Target, general stress protein 26 from Salegentibacter: MTNLVESIKTGMLITCLSDRPLNVVPMTTKKIDGEGNIWFLSRLDSSQNCNIAQEPEIQLLYSAPNNKEFISIYGMASISLNPEKLKELYHTSDDAWFTGLDDPNLTAIKVIPKQSYYWDEKRNNYADPFASDRIPEKDKIRTGEKGKLQL

Starting design, an 89-residue minibinder: GELIVRLGDDEVIIRSDDLVILRRFARAVELAAKDPKNLALLGQLLSDFIPPEVVDRHVAAIRALVEQMRAAGMSPDAIQPTVRPSGHN

Modelled complex:
Amino acid sequence: MTNLVESIKTGMLITCLSDRPLNVVPMTTKKIDGEGNIWFLSRLDSSQNCNIAQEPEIQLLYSAPNNKEFISIYGMASISLNPEKLKELYHTSDDAWFTGLDDPNLTAIKVIPKQSYYWDEKRNNYADPFASDRIPEKDKIRTGEKGKLQL
Amino acid sequence: GELIVRLGDDEVIIRSDDLVILRRFARAVELAAKDPKNLALLGQLLSDFIPPEVVDRHVAAIRALVEQMRAAGMSPDAIQPTVRPSGHN
């Protein structure tokens, strides 16, 4: 299932979850690491960076409606300047947003998933949100065993 | 190298061999001068590199400069962080 997030790429990141209206921005998923953490590049001066530094709780939504695949992820976010991680995440396509690895606005967002819900009608895969709240998506995904996800 | 954050005769100095990282800290200080909510961002960026008690001291010192600037009715541009190489380059 981690490959599904990587294949969709664009997630809707929701920050400062108590605010109304919700603070939502599209973010390109750069990587899911070996611990299941989700990584993005982000401008230092962005509203999402300020929001995450204030309140680390976030929601990520991934949608591929043509494949009827949907993922909702609750997690904790942090901002990182780790040089080895930035070098790992940075790709030449990011030159559209940054002047390179030395750009003073270059930062990374790390998301540690806590709870996730998954719909995959293409494979008749459903996740029961009441059954999976203590088992992160990366650790346990039960294909075809649940009837439907209640949204 | 050094990041120097100055308001009048008061200054805060943050040292690192990585000038790129210092420029990122400088950018966060500029944001905090415009909106003190960004002091939390500065603190989070520093925490990758230095112990929490040192982070707290630097953030508190910069908060004091920002508060002094605002109390005096000064522009955020009164705090102009400067990054310079070490004198041994």

The site on the target combines nonpolar side chains (L44, I79 and L81), a helix carrying A53 and Q54, and a loop running from L101 to N105. The binder's first helix places R24 against target L44, L81 and P104, where it hydrogen-bonds to the backbone of L101, D103 and L106. Its second helix lays L41, L45 and F49 across the nonpolar surface. All structures and binding effects described here are computed, not measured.

## Candidate 1: D48R and I50F

In predicted binding, D48R with I50F is a large step backward from the starting design. Binder D48 hydrogen-bonds to the backbone of target L81, whereas arginine bonds to that of I79, displacing binder Q44. Binder R24 also loses its packing on target L44. Position 50 makes no steady contact with either side chain.

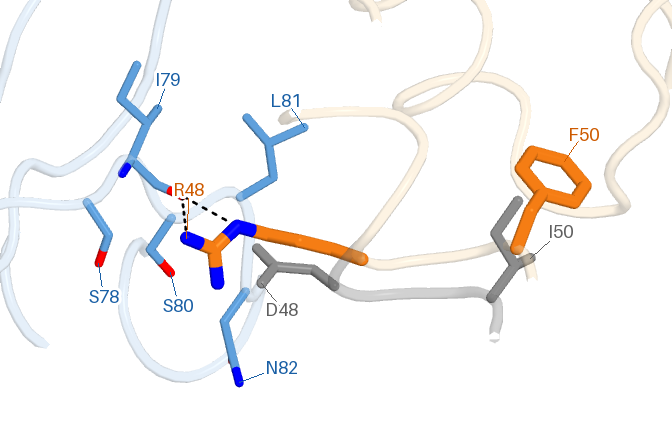
D48R and I50F near target I79, S80 and L81, with old side chains gray, new ones orange and target residues blue. Each close-up shows one of several predicted models, with close polar atoms joined by dashes; some don't hold up in repeat predictions, and the text doesn't count them.

## Candidate 2: A40S

When A40S is applied, binding should persist essentially unchanged. Serine packs on target A53 just as alanine does, so the added hydroxyl appears to be tolerated without contributing. The starting design is retained.

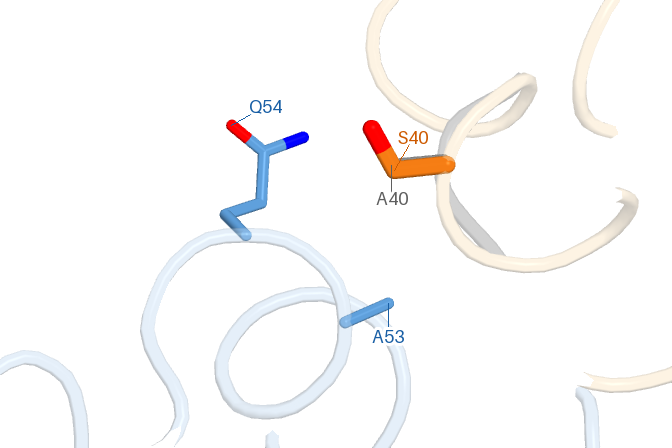
A40S beside target A53 and Q54.

## Candidate 3: R27V and N38V

The predicted affinity conferred by R27V and N38V trails that of the starting design. Valine at 27 keeps the contact with target L44 and adds P104, while position 38 still only grazes target C50. Binder R24 and Q44, however, stop packing on target L44 and I79, respectively, which may outweigh the new contact.

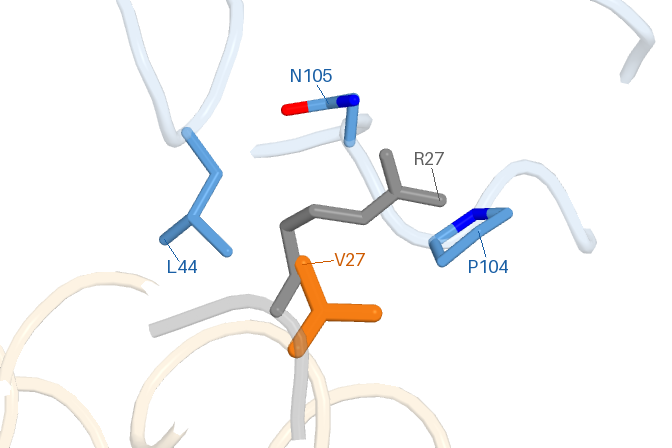
R27V with target L44, P104 and N105.

## Candidate 4: R27S and D48L

The variant carrying R27S and D48L may well bind much less tightly than the starting design. Serine touches target P104 but gives up L44, as do binder R24 and L31. Leucine at 48 packs on target L81, but its hydrocarbon side chain cannot replace the hydrogen bond. Either replacement could be responsible.

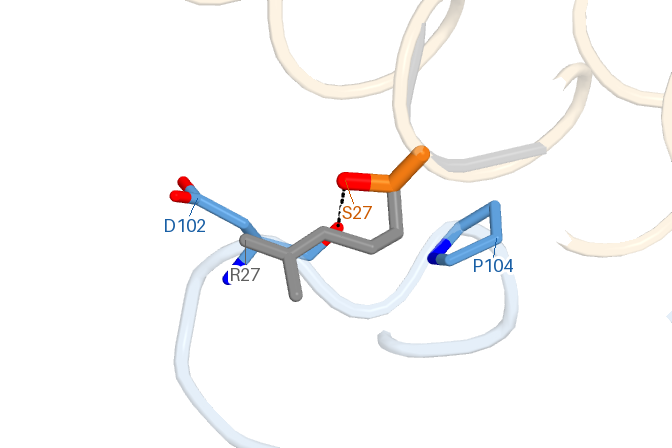
R27S near target D102 and P104, with the old binder laid onto the new pose.

## Candidate 5: A40G

The A40G variant is predicted to associate far less readily than the starting design. Without the methyl group, position 40 scarcely reaches target A53, and binder R24 slips off target L44. Glycine also tends to destabilize helices. Since serine is tolerated, this position seems to need at least a small side chain.

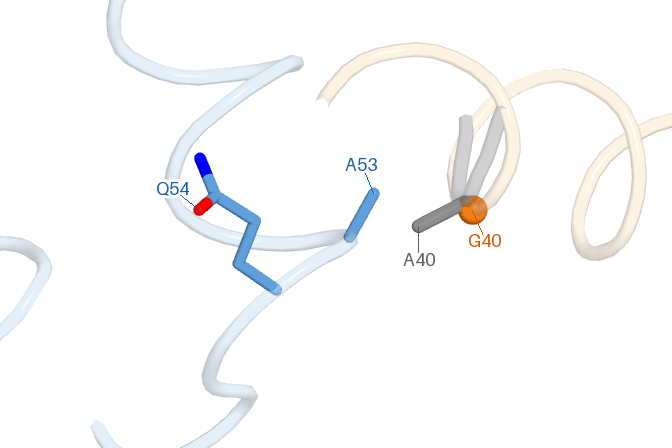
A40G beside target A53 and Q54.

## Candidate 6: I21L, R24E and F25Y

Together, I21L, R24E and F25Y are a major setback for predicted binding. The variant cannot be placed reliably on the target, so its contacts are unknown. R24E is a plausible cause: glutamate cannot donate hydrogen bonds to backbone carbonyls as arginine does, and it brings negative charge toward target D102 and D103. The other replacements, both near target L81, may contribute.

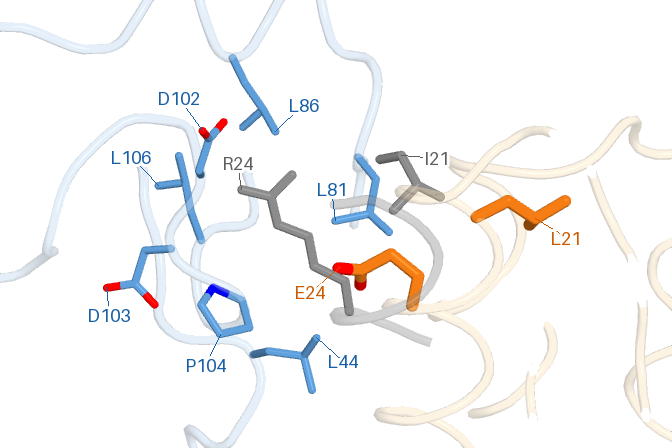
R24E and I21L near target L81, D103, P104 and L106, with the variant laid onto the earlier design's pose.

## Candidate 7: I50L and Q80R

When I50L and Q80R are applied, binding should strengthen. Both positions lie in binder loops and make no steady contact with the target before or after, so the contacts do not explain the gain. Both replacements are carried forward in what is now the best design so far.

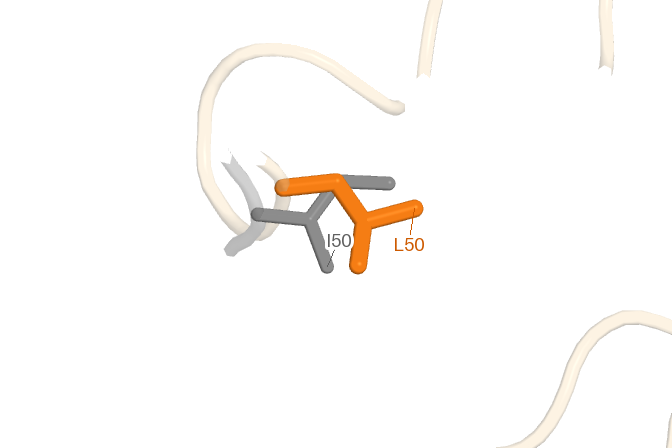
I50L, with no target residue close enough to be drawn.

## Candidate 8: L45I, D48L and F49Y

The computed affinity with L45I, D48L and F49Y falls far below that of the best design so far. Binder L45 spans target L44, I79 and L81, but isoleucine, which branches closer to the backbone, reaches only L81. Leucine at 48 again trades a hydrogen bond for packing. Tyrosine at 49 keeps its packing on target L81 and bonds to that residue's backbone, apparently without compensating.

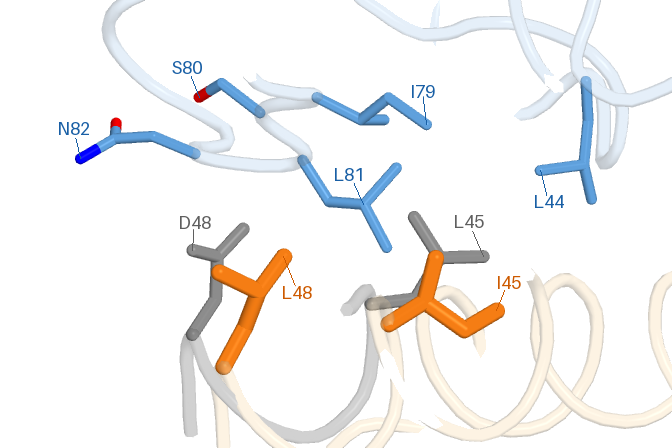
D48L and L45I against target L44, I79 and L81.

## Candidate 9: V20L and A28Q

With V20L and A28Q, the binder may well hold the target much less tightly than the best design so far. Leucine packs on target D102 as valine does. Glutamine at 28 presses on target L44, which alanine only brushes, while binder R24 loses that contact. The added bulk may crowd the arginine aside.

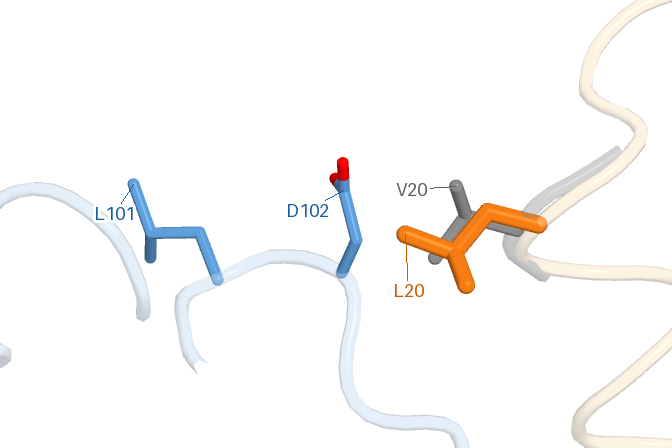
V20L beside target L101 and D102.

## Candidate 10: D48Q

The D48Q variant is expected to associate more readily than the best design so far. Glutamine keeps the hydrogen bond to the backbone of target L81, adds one to that of I79 and packs on S80. Its longer, neutral side chain can both donate and accept hydrogen bonds, which probably suits the exposed edge of this strand. Binder R23 and R24 also gain packing on target P104 and L106, respectively. D48Q is carried forward.

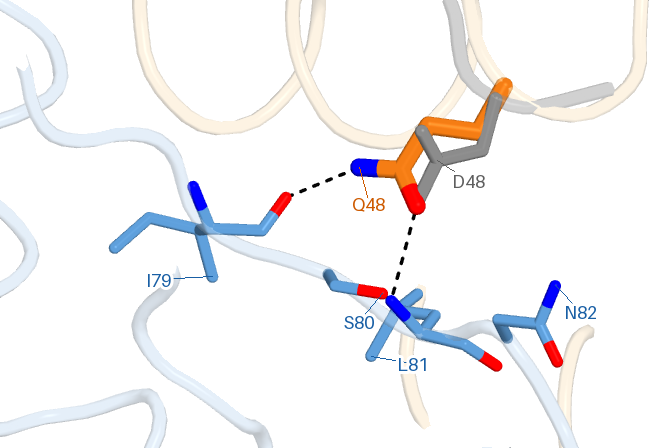
D48Q alongside target I79, S80 and L81.

## Candidate 11: H58N

In predicted binding, H58N is neither a gain nor a loss. Position 58 lies in the binder's third helix, and neither histidine nor asparagine touches the target steadily. The replacement is not kept.

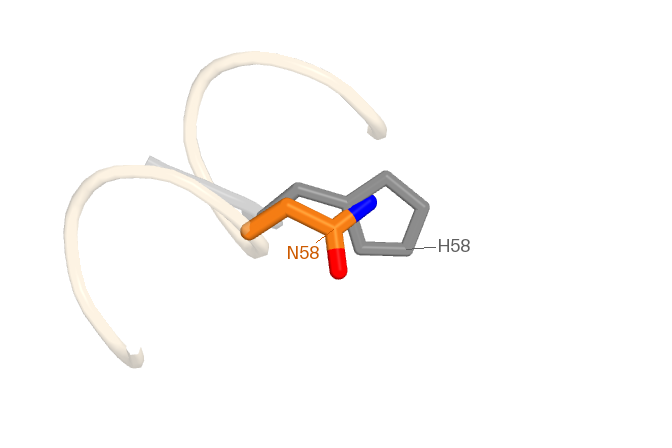
H58N, with no target residue near enough to be shown.

## Candidate 12: R24M and L45F

When R24M and L45F are applied, binding should weaken sharply. Methionine preserves the packing on target L44, L81 and P104, but loses the hydrogen bonds to the backbone of L101, D103 and L106. Phenylalanine at 45 touches the same target residues as leucine. The missing polar contacts are the likelier cause, although the larger ring may also fit poorly.

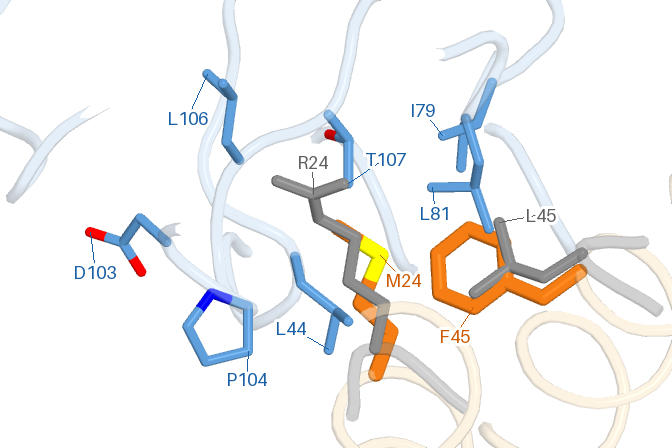
R24M and L45F among target L44, I79, L81, P104 and L106.

## Candidate 13: R27L, V54E and L65R

The predicted affinity conferred by R27L, V54E and L65R exceeds that of the best design so far. Binder R27 packs on target L44 and, at this stage, forms a salt bridge with D45. Leucine gives up the salt bridge but spans target L44, P104 and N105, a wider reach than valine or serine achieves. Positions 54 and 65, in the binder's third helix, make no steady target contact. Broader packing is a reasonable explanation, but R27L is not tested alone. All three replacements are carried forward.

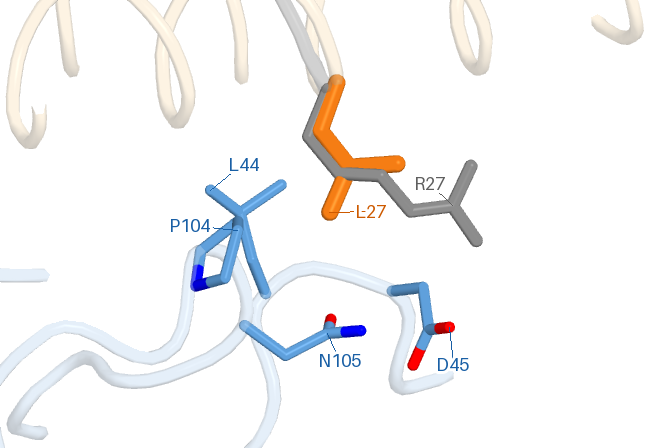
R27L among target L44, D45, P104 and N105.

## Candidate 14: R24W, N38V and F49L

The variant combining R24W, N38V and F49L may well bind far more weakly than the best design so far. No dependable pose emerges. Before replacement, binder N38 rests on target C50 and F49 on target L81. A rigid tryptophan is unlikely to reproduce the backbone bonding of R24, though its effect cannot be separated from the others.

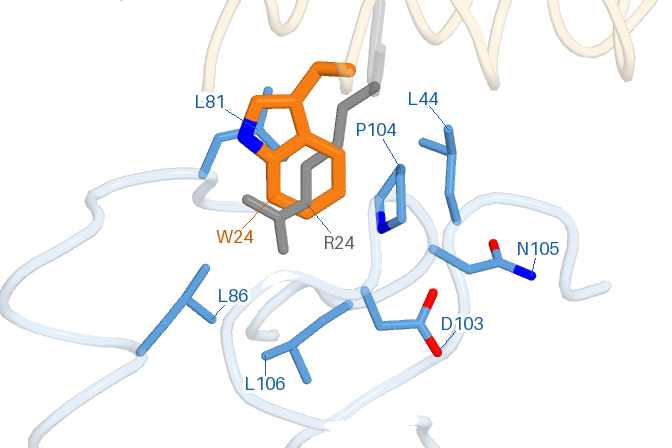
R24W near target L44, L81, P104 and L106.

## Candidate 15: Q44M and Q48Y

With Q44M and Q48Y, the binder is predicted to associate much less readily than the best design so far. Methionine packs on target A53 and I79 but loses the backbone hydrogen bond to I79. Tyrosine bonds to the I79 backbone yet merely packs on target L81. Binder R24 also loses its bonds to target L101 and D103, suggesting that the added bulk disturbs the fit across the site.

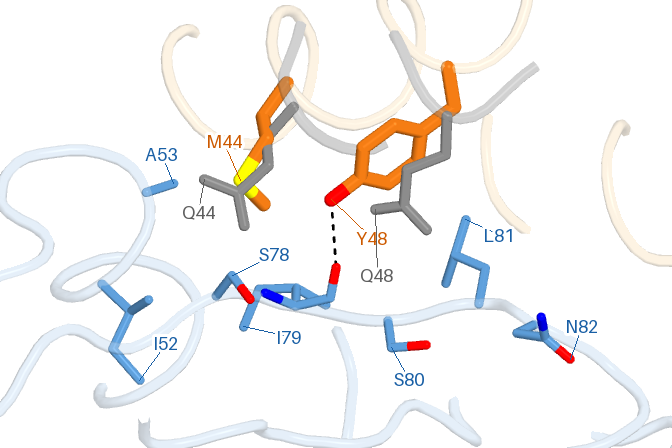
Q48Y and Q44M with target A53, I79, S80 and L81.

## Candidate 16: I21D, K37R and L41Y

In predicted binding, I21D, K37R and L41Y together are a step backward. Aspartate loses a marginal contact with target L81, and arginine packs on target Q54 as lysine does. Tyrosine keeps leucine's contacts with target A53 and I79, extends to C50, and hydrogen-bonds to N49 and the L44 backbone. Meanwhile, binder R24 again lets go of target L101 and D103, so the new contacts may come at its expense.

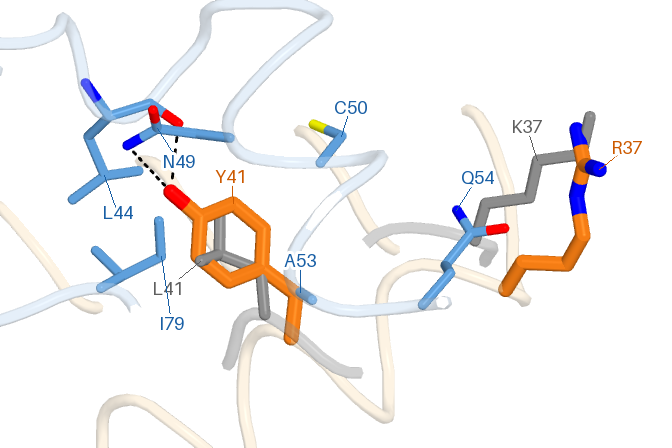
L41Y and K37R near target L44, N49, A53 and Q54.

## Candidate 17: A40K and Q44M

When A40K and Q44M are applied, binding should remain about the same. Lysine packs on target A53 and Q54 as alanine now does, and methionine again exchanges the hydrogen bond to target I79 for packing on A53. That bond thus appears dispensable, which points to Q48Y as the likelier problem in candidate 15. Neither replacement is kept.

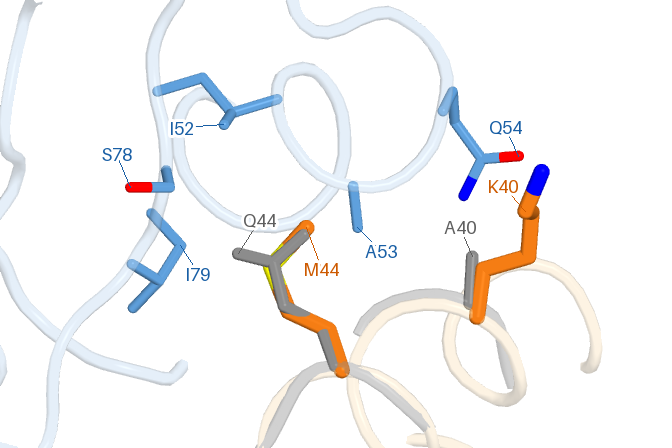
Q44M and A40K beside target A53, Q54 and I79.

## Candidate 18: I21K, R23V and F49Q

The computed affinity with I21K, R23V and F49Q lags far behind that of the best design so far. Position 21 still only skims target L81, and valine at 23 keeps the contact with target P104. Glutamine at 49, however, loses the packing that phenylalanine makes on L81, probably leaving this nonpolar side chain less well covered. Binder R24 and L41 also lose contact with target L44 and I79, respectively.

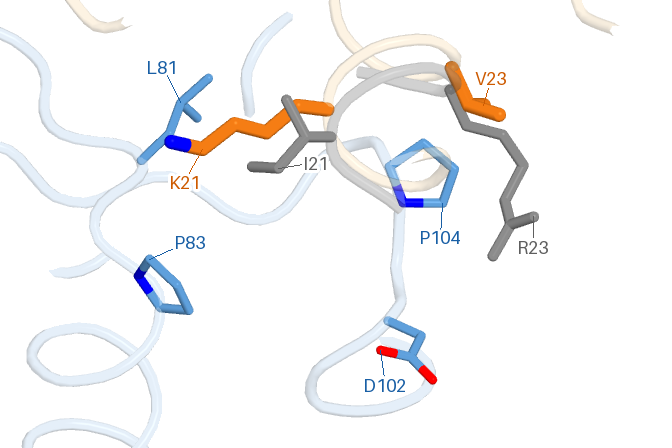
R23V and I21K near target L81, D102 and P104.

## Candidate 19: V20T and Q68R

The variant with V20T and Q68R may well bind as tightly as the best design so far. Threonine retains valine's packing on target D102 and adds a hydrogen bond, which perhaps only replaces one to water. Position 68, in the binder's third helix, has no steady target contact. Neither replacement is kept.

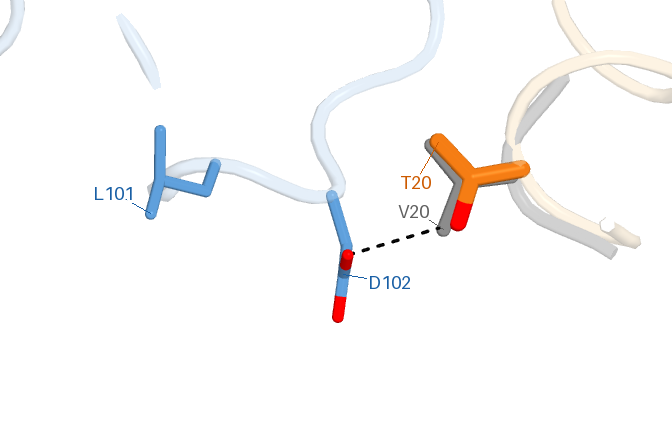
V20T next to target L101 and D102.

## The final design and its target

The best design overall is candidate 13, which carries R27L, D48Q, I50L, V54E, L65R and Q80R. Its interface is modelled with confidence, and it is predicted to bind far better than the starting design.

Final sequence: GELIVRLGDDEVIIRSDDLVILRRFALAVELAAKDPKNLALLGQLLSQFLPPEEVDRHVAAIRARVEQMRAAGMSPDAIRPTVRPSGHN

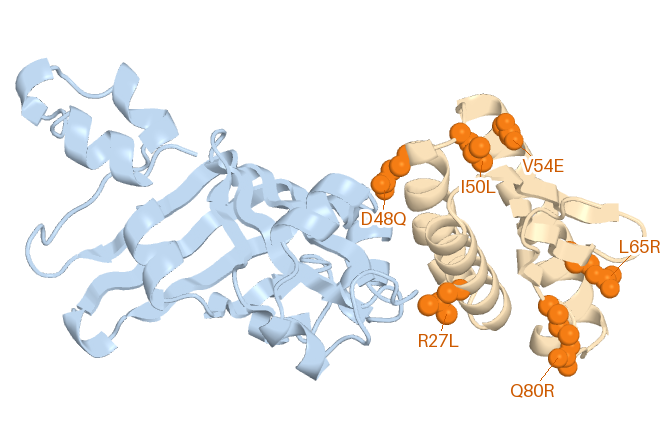
The whole final complex, with the target pale blue, the binder pale orange and side chains that differ from the start as orange spheres.

The predictions favor a binder that covers the target's nonpolar patch and hydrogen-bonds to the backbone on either side. Arginine at binder position 24 does both, packing on target L44 and L81 while bonding to the backbone of L101, D103 and L106. At 48, glutamine is favored, bridging the backbone of target I79 and L81. Between them, the favored side chains are nonpolar: leucine at 27, 31, 41 and 45, and phenylalanine at 49. Position 40 tolerates alanine, serine or lysine against target A53, and position 44 accepts glutamine or methionine.

The predictions argue against glycine at 40 and, less directly because other replacements accompany them, against removing R24, shortening 27 to valine or serine, making 49 polar, or placing arginine, leucine or tyrosine at 48. Extra bulk at 28 or 41 is also suspect, since new contacts there coincide with a loosening of R24's hold on the target.